Mutations in an antibody Fv against a Brevundimonas DUF6916 protein

The antibody covers a loop-rich patch on a DUF6916 domain-containing protein from an unclassified Brevundimonas. One loop presents a tryptophan beside an aspartate, and a nearby stretch adds proline and arginine side chains. All structures and binding outcomes here come from calculation, not experiment.

Target: MSVESPPMLLQAYHFTPFAGRQWLVDTQPKAITIQLDEVENLRGGMPGGRDPFVLIFSTPWDTLLVEGHYLMRPGQDAEAVSIHLIPTQTAPGPRRKYHAVFN

Starting Fv: VH: QVQLVESGGGVVQPGRSLRLSCAASGFTFSDSEMHWVRQTTGKGLEWVAIIWLDGSNKYYADSVKGRLTISRDNSKNTLYLQMNSLRVEDTALYYCAREGLIGEYIDTSKTIWGQGTMVTVSS VL: DIQMTQSPSTLSASVGDRVTITCRASQSIDDSLAWYQQKPGKAPNLLIYKASNLKSGVPSRFSGSGSGTEFTLTISSLQPDDFATYYCQQLYEPLTFGQGTRVEIK

Computed backbone of the complex, before any changes:
């Protein structure tokens, strides 16, 4: 398709096939690897709007991404998706955790 | 300049307790995750524990769980290691270390070390 | 815990030699691997982080490579200041060190 599609409203089901899989984050000087641990559906949401959900990502301990918007892809050749990652300060365990909230 | 100074080591008998301190200066201590690492001639370097910025989350090596406790006092820029039920195999030079920050993306592999304090556990 | 195995344990070399030290992980750690140099009576100094990134101020004769389970520290032309003990460390989860490699003058 040579014409760009309109921006798509992202839904939980766009991510559930990738749960437990690694994603690439377009960082400099080279991309880093992040894992999608979980897609968590939330209750609530606006009538007629998106059903809200949270993506839970993790990195190795020695990799910490600051809060921000990142271009992320589920494979080297996949199209990137802009995802707002928020580091989780209180998550237990040795891996760094991040939430991406979709309301 | 960044400085970490350990203290509180000494010679103690097995089963006794010690408390180590690490005084930090030259950086914003409350913004740094802190570690304890120990070293022996037989086993080399061994990571001991890490503590999060606010002190609420702590993680320990299996060899020290339940006996050693990491803590911090951000108002005093001080890291602590409470060592209980000491064993001969805990004999080591104990270092404190700060995780480093690199560039626009944080990479925690960069670590800054103190000079260490010696703990000897013997009868 | 992830086990880190270094080889060799001791290495004898002359000034000017190319030195290679290997570290193997018991499971994939991606590139979450650091290399340290330690001289007697001193704290360890970081050389390499994220497998291949040279820390600022470290001489360019040091290089790191590898990913997954096998990693290499290379000194392209050994200098007198390089006689020391070298450690790898995984930082994937939970943190562990290799047993060290002592580089001695031949």
């Amino acid at each position: 398709m040579s014409v760009e599609s309109p921006p798509m409203l992202l839904q939980a089901y766009h991510f559930t096939p990738f749960a437990g899989r690694q994603w690439l984050v377009d960082t400099q000087p080279k991309a880093i690897t992040i894992q999608l641990d979980e897609v968590e559906n939330l209750r609530g949401g606006m009538p007629g709007g998106r059903d809200p959900f949270v993506l839970i990502f993790s990195t190795p301990w020695d990799t910490l991404l600051v809060e921000g918007h990142y271009l992320m892809r589920p494979g080297q050749d996949a199209e990137a998706v802009s995802i707002h990652l928020i580091p989780t300060q209180t998550a237990p365990g040795p891996r760094r955790k991040y939430h991406a909230v979709f309301n | 300049q960044v400085q970490l100074v350990e203290s509180g080591g000494g010679v103690v008998q097995p089963g006794r307790s010690l408390r180590l301190s690490c005084a930090a200066s030259g950086f914003t201590f409350s913004d740094s995750e802190m570690h304890w690492v120990r070293q022996t001639t037989g086993k080399g370097l061994e990571w001991v524990a890490i503590i999060w910025l606010d002190g609420s989350n702590k993680y320990y090596a299996d060899s020290v769980k339940g006996r050693l406790t990491i803590s911090r006092d951000n108002s005093k820029n001080t890291l602590y290691l409470q060592m209980n039920s000491l064993r001969v195999e805990d004999t080591a030079l104990y270092y404190c270390a700060r995780e480093g920050l690199i560039g626009e993306y944080i990479d925690t592999s960069k670590t800054i070390w103190g000079q260490g304090t010696m703990v000897t556990v013997s009868s | 815990d992830i086990q880190m195995t270094q080889s060799p344990s001791t290495l004898s070399a002359s000034v000017g030699d190319r030195v290679t030290i290997t570290c193997r992980a018991s499971q994939s750690i991606d590139d979450s691997l650091a290399w340290y140099q330690q001289k007697p009576g001193k704290a360890p100094n970081l050389l390499i982080y994220k497998a291949s990134n040279l820390k600022s101020g470290v001489p360019s004769r040091f290089s790191g490579s590898g990913s997954g389970t096998e990693f290499t520290l290379t000194i392209s032309s050994l200098q007198p200041d390089d006689f020391a003990t070298y450690y790898c460390q995984q930082l994937y989860e939970p943190l562990t060190f290799g047993q060290g490699t002592r580089v001695e003058i031949k």

Numbering runs sequentially along each chain, not by an antibody scheme. Initially, heavy Ile50, Trp52 and Glu99 surround target Trp61, and heavy Glu33 and Glu99 form salt bridges with target Arg96. Light Ser32, Lys50 and Leu91 hold target Asp62, while light Glu93 lies against target Pro94 and Arg95. Each mutant is built on the running best and compared with it.

1. Heavy E104N/D107L is a better predicted binder than the starting design. Neither CDR-H3 carboxylate has a consistent partner beforehand. Heavy Asn104 now hydrogen-bonds to the backbone of target Gln28, while heavy Leu107 only grazes target Asp62 and Thr63. An amide can donate a hydrogen bond where a carboxylate cannot, which may explain the gain, though shedding negative charge could also help. Both mutations carry forward.

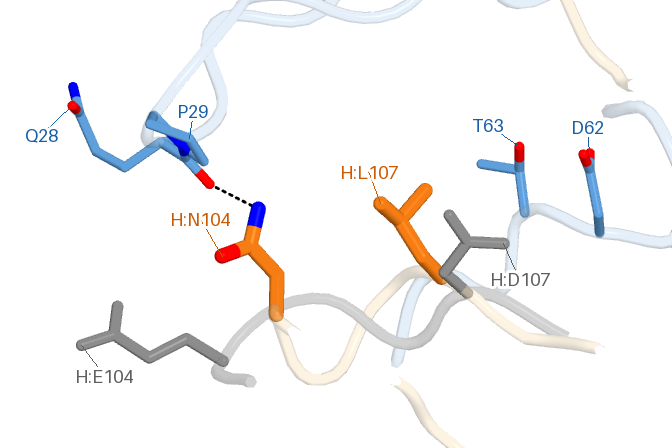
Heavy E104N/D107L near target Gln28, Pro29, Asp62 and Thr63, with the old binder overlaid on the new pose, old side chains gray, new ones orange and target residues blue. These views use one predicted model apiece and draw its polar contacts as dashes; some don't hold up in repeat predictions, and the text doesn't count them.

2. Heavy I106V with light D30F/E93F ranks far worse. In the running best, heavy Ile106 rests against target Thr27 and Leu64 and pairs backbones with the latter. Light Glu93 meets target Pro94 and Arg95, and light Asp30 just reaches target Gln22. The mutant cannot be placed reliably, so lost packing or lost acidity near the arginine are only possible causes.

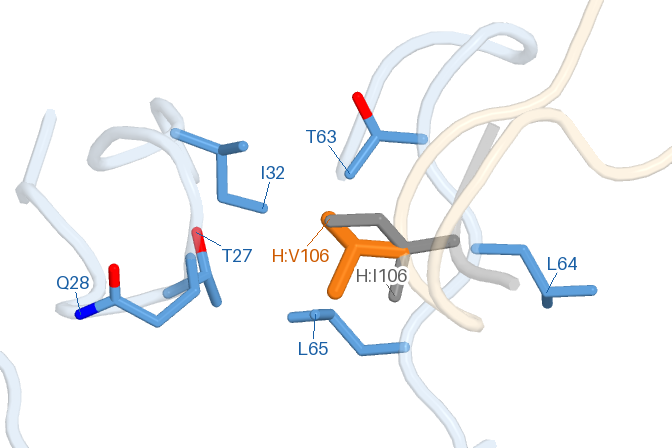
Heavy I106V among target Thr27, Ile32, Leu64 and Leu65.

3. Heavy Y105H with light E93I is strongly disfavored by the calculation. Heavy Tyr105 only brushes target Leu64 at this stage, while light Glu93 lies along target Pro94 and Arg95. Isoleucine may suit that basic neighborhood less well than glutamate, but the mutant's pose is too uncertain to show it.

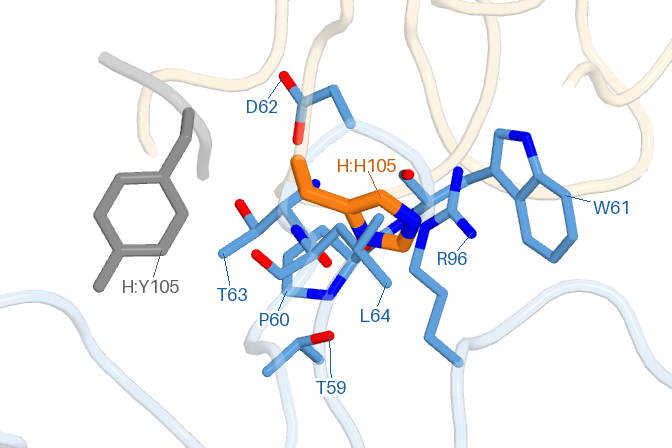
Heavy Y105H, overlaid on the earlier design's pose, near target Trp61, Asp62, Thr63 and Leu64.

4. Heavy I50P/I106N with light Y92P underperforms badly in silico. Beforehand, heavy Ile50 and Ile106 give nonpolar cover to target Trp61 and Leu64 respectively, and light Tyr92 hydrogen-bonds to target Arg95 and, through its backbone, to target Trp61. No dependable pose emerges. Proline has no backbone NH and asparagine is polar, so both backbone pairing and packing could suffer.

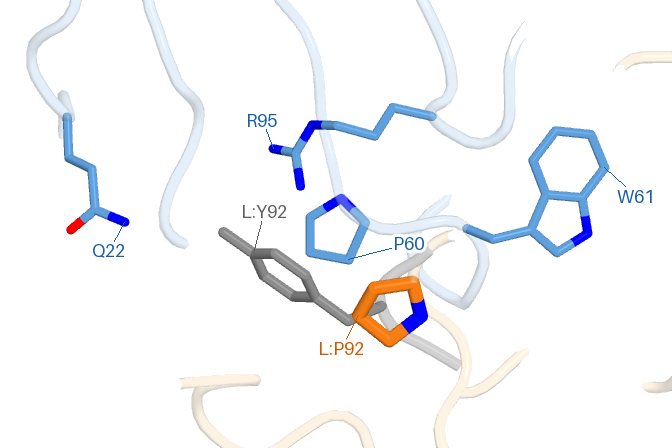
Light Y92P, overlaid on the earlier design's pose, beside target Pro60, Trp61 and Arg95.

5. Heavy I106V with light D30S/Y92K is a far poorer predicted binder. Valine again shortens the side chain against target Thr27 and Leu64, while light Asp30 has little contact to lose. Lysine replaces a ring resting on target Pro60 and may be repelled by target Arg95, although the new contacts cannot be modelled with confidence.

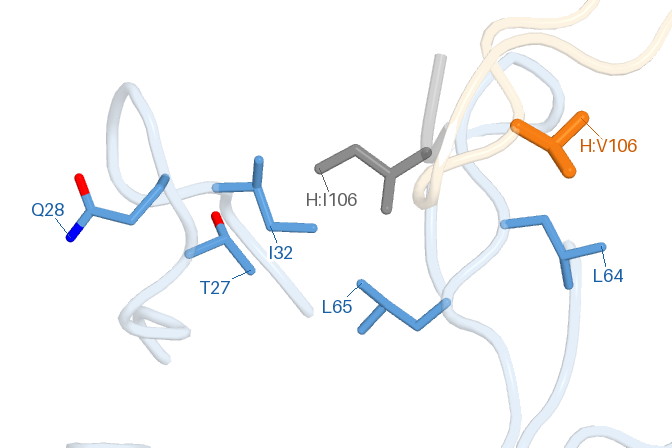
Heavy I106V with target Thr27, Gln28, Leu64 and Leu65.

6. Light S32G/L91I is expected to reduce affinity sharply. Both original residues engage target Asp62, light Ser32 by a hydrogen bond and light Leu91 by packing and backbone pairing. Glycine removes the hydroxyl, and isoleucine branches close to the main chain. Either could loosen the hold on this loop, but there is no trustworthy pose to check.

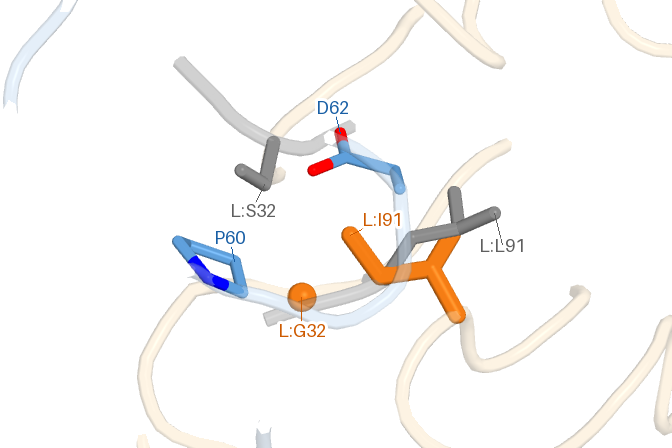
Light S32G/L91I beside target Pro60 and Asp62.

7. Heavy N57Q with light D30R/L95D ranks worse. Heavy Gln57 gains a hydrogen bond to the backbone of target Gln89, and light Arg30 bonds to target Gln22 but approaches the like-charged target Arg95. Light Asp95 scarcely reaches target Trp61, which the leucine covers. Heavy Trp52 also leaves that indole for target Leu64, though light Pro94 moves in. Poorer cover and repulsion plausibly outweigh the new bonds.

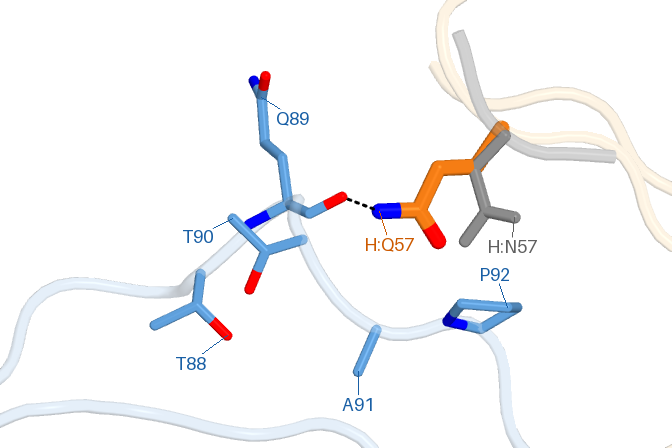
Heavy N57Q near target Gln89, Ala91 and Pro92, with the old binder overlaid on the new pose.

8. Heavy N57E/E99R/L107D outperforms the running best by a wide margin in silico. Heavy Glu57 settles against target Gln89, which the asparagine only skims. Heavy Glu99 by now has little contact with target Trp61 or Arg96, whereas arginine hydrogen-bonds to the backbone of target Asp62, despite the nearby positive charge of target Arg96. Heavy 107, aspartate again, stays marginal. Elsewhere, heavy Asn104 adds backbone pairing with target Val66 and contact with target Tyr70, heavy Trp52 shifts from target Trp61 to Leu64, and heavy Thr108 loses its backbone bond to target Asp62. A better-seated CDR-H3 may explain the result, and all three mutations carry forward.

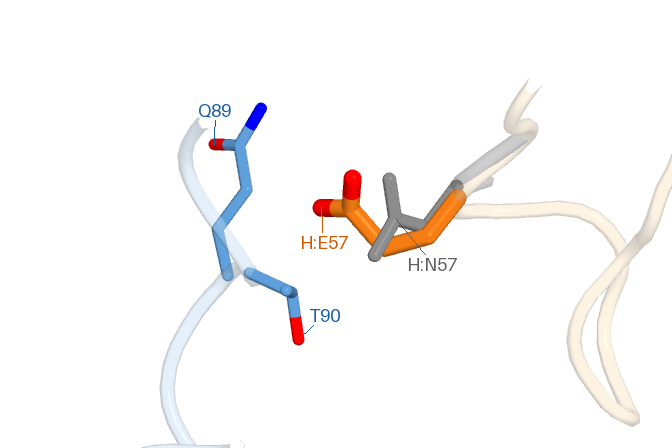
Heavy N57E beside target Gln89 and Thr90, with the old binder overlaid on the new pose.

9. Heavy I50V/L101H with light D30R is heavily disfavored by the calculation. Heavy Val50 still meets target Trp61, but heavy His101 gives up the leucine's contact with target Val66. Heavy Asn104 also loses its bonds to target Gln28, and heavy Tyr105 leaves target Thr27, suggesting that CDR-H3 loosens. Light Arg30 again sits near target Arg95, a possible further cost.

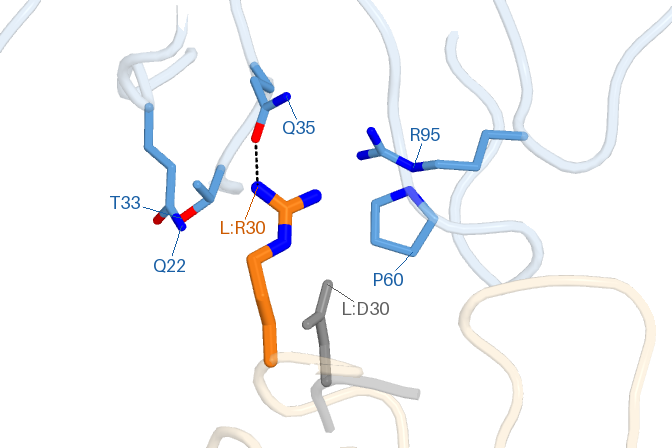
Light D30R near target Gln22, Pro60 and Arg95.

10. Heavy W52Q with light N53D ranks about the same, and the running best stands. Heavy Trp52 leans on target Leu64, whereas glutamine makes only glancing contact with target Trp61, Leu64 and Arg96. Light Asp53 comes just within reach of target Lys30. The large ring therefore seems dispensable, unless the two mutations offset each other.

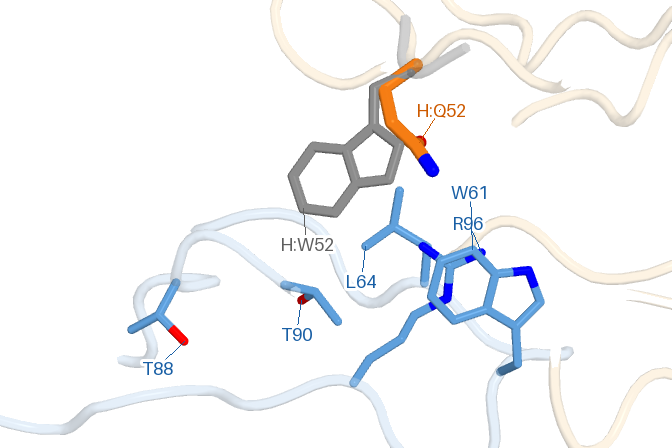
Heavy W52Q among target Trp61, Leu64 and Arg96.

11. Heavy R99K/D107Y with light L91Y gives a much poorer predicted binder. In the running best, all three positions adjoin target Asp62: heavy Arg99 and light Leu91 bond to its backbone, and heavy Asp107 grazes it. Lysine may not reproduce the guanidinium's reach, and the tyrosines may crowd the loop, but the uncertain pose leaves this open.

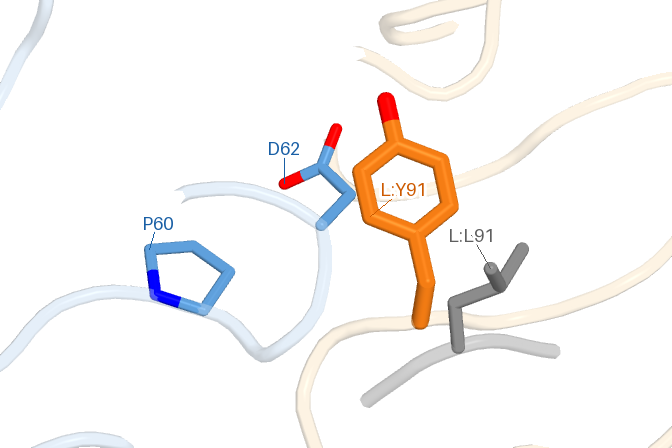
Light L91Y next to target Pro60 and Asp62.

12. Heavy Y59L/K110N with light N53D is expected to enhance affinity. Heavy Tyr59 has no lasting partner at this point, whereas leucine lies against target Trp61. Heavy 110 and light 53 make no consistent contact before or after. Extra nonpolar cover for the indole is the likeliest explanation, although the more negative net charge may contribute. All three mutations enter the running best.

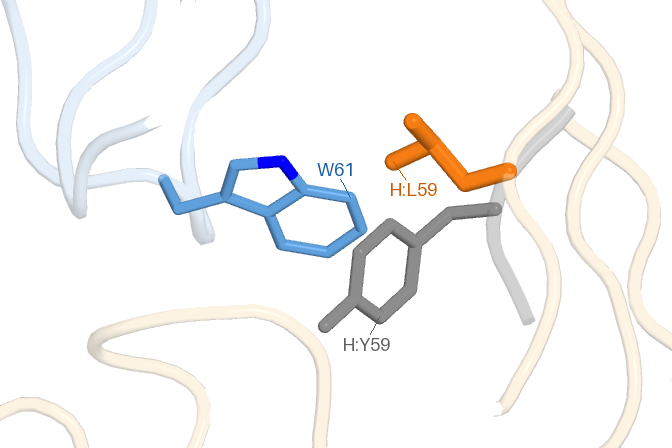
Heavy Y59L beside target Trp61.

13. Heavy N104G with light E93S ranks far worse. Heavy Gly104 keeps the backbone pairing with target Val66 and bonds to target Tyr70, but lacks the asparagine's bonds to target Gln28 and its packing against target Thr27 and Tyr70. Light Ser93 retains contact with target Pro94 and adds a bond to the backbone of target Gly93. The contacts point toward the missing asparagine, though losing the glutamate's charge could matter too.

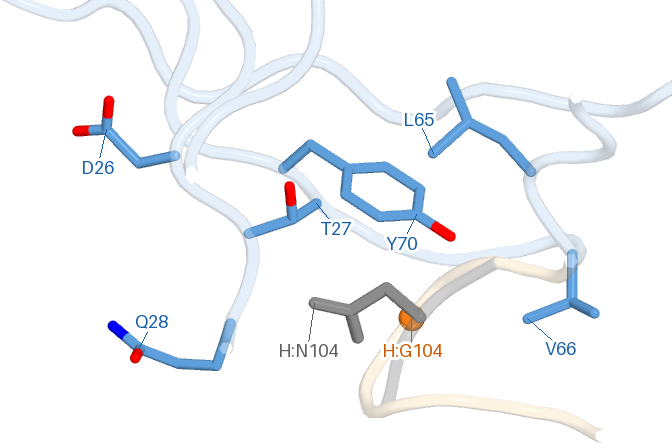
Heavy N104G among target Thr27, Gln28, Val66 and Tyr70.

14. Heavy I102L/I106P with light S32L underperforms severely in silico. Beforehand, heavy Ile102 rests on target Pro29, heavy Ile106 pairs backbones with target Leu64, and light Ser32 skims target Pro60 and Asp62. Proline could break that pairing, and either leucine might fit awkwardly, but no reliable placement is available to tell these apart.

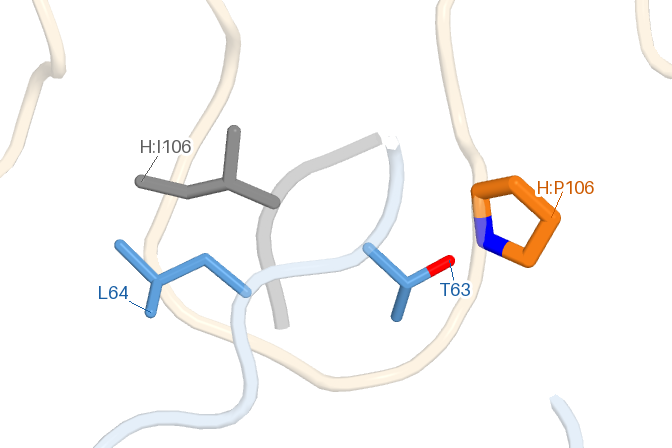
Heavy I106P, overlaid on the earlier design's pose, by target Thr63 and Leu64.

15. Heavy R99S with light K55Q/E93D is expected to reduce affinity greatly. Heavy Ser99 loses the arginine's bond to target Asp62, and the shorter light Asp93 no longer reaches target Pro94. Light 55 has no regular partner either way. Heavy Leu101 also leaves target Val66, and heavy Asn104 loses its backbone pairing with target Gln28 and Val66, so the arginine may help position the whole loop.

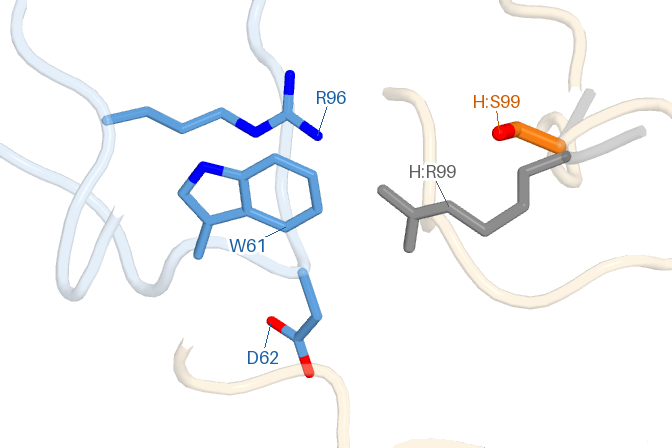
Heavy R99S near target Trp61, Asp62 and Arg96.

The best design overall is mutant 12, which differs from the start by heavy N57E/Y59L/E99R/E104N/K110N and light N53D. It ranks far better than the starting Fv, and its interface is predicted with confidence.

Final Fv: VH: QVQLVESGGGVVQPGRSLRLSCAASGFTFSDSEMHWVRQTTGKGLEWVAIIWLDGSEKLYADSVKGRLTISRDNSKNTLYLQMNSLRVEDTALYYCARRGLIGNYIDTSNTIWGQGTMVTVSS VL: DIQMTQSPSTLSASVGDRVTITCRASQSIDDSLAWYQQKPGKAPNLLIYKASDLKSGVPSRFSGSGSGTEFTLTISSLQPDDFATYYCQQLYEPLTFGQGTRVEIK

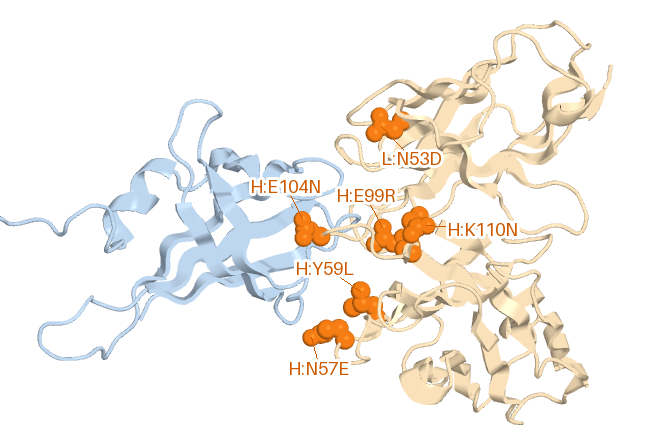
The whole final complex, with the target pale blue, the binder pale orange and side chains that differ from the start as orange spheres.

Every mutant combines mutations, so preferences at single positions remain inferences. The predictions favor a CDR-H3 that bonds to the target's exposed loop backbone: heavy Asn104 to target Gln28 and Val66, heavy Ile106 to target Leu64, and the long heavy Arg99 to target Asp62. Around these they favor nonpolar or aromatic packing from heavy Leu101, Ile102 and Tyr105. Target Trp61 is best served by aliphatic neighbors, namely heavy Ile50 and Leu59 and light Pro94 and Leu95. Light Leu91 holds target Asp62, and glutamates at heavy 33, heavy 57 and light 93 meet target Arg96, Gln89 and Pro94 respectively.

The calculation disfavors combinations that put proline at backbone-pairing positions, shorten heavy Arg99, Asn104 or Ile106, or replace light Ser32, Leu91, Tyr92 or Glu93. It also argues against aspartate at light 95, beside target Trp61, and arginine at light 30, near target Arg95.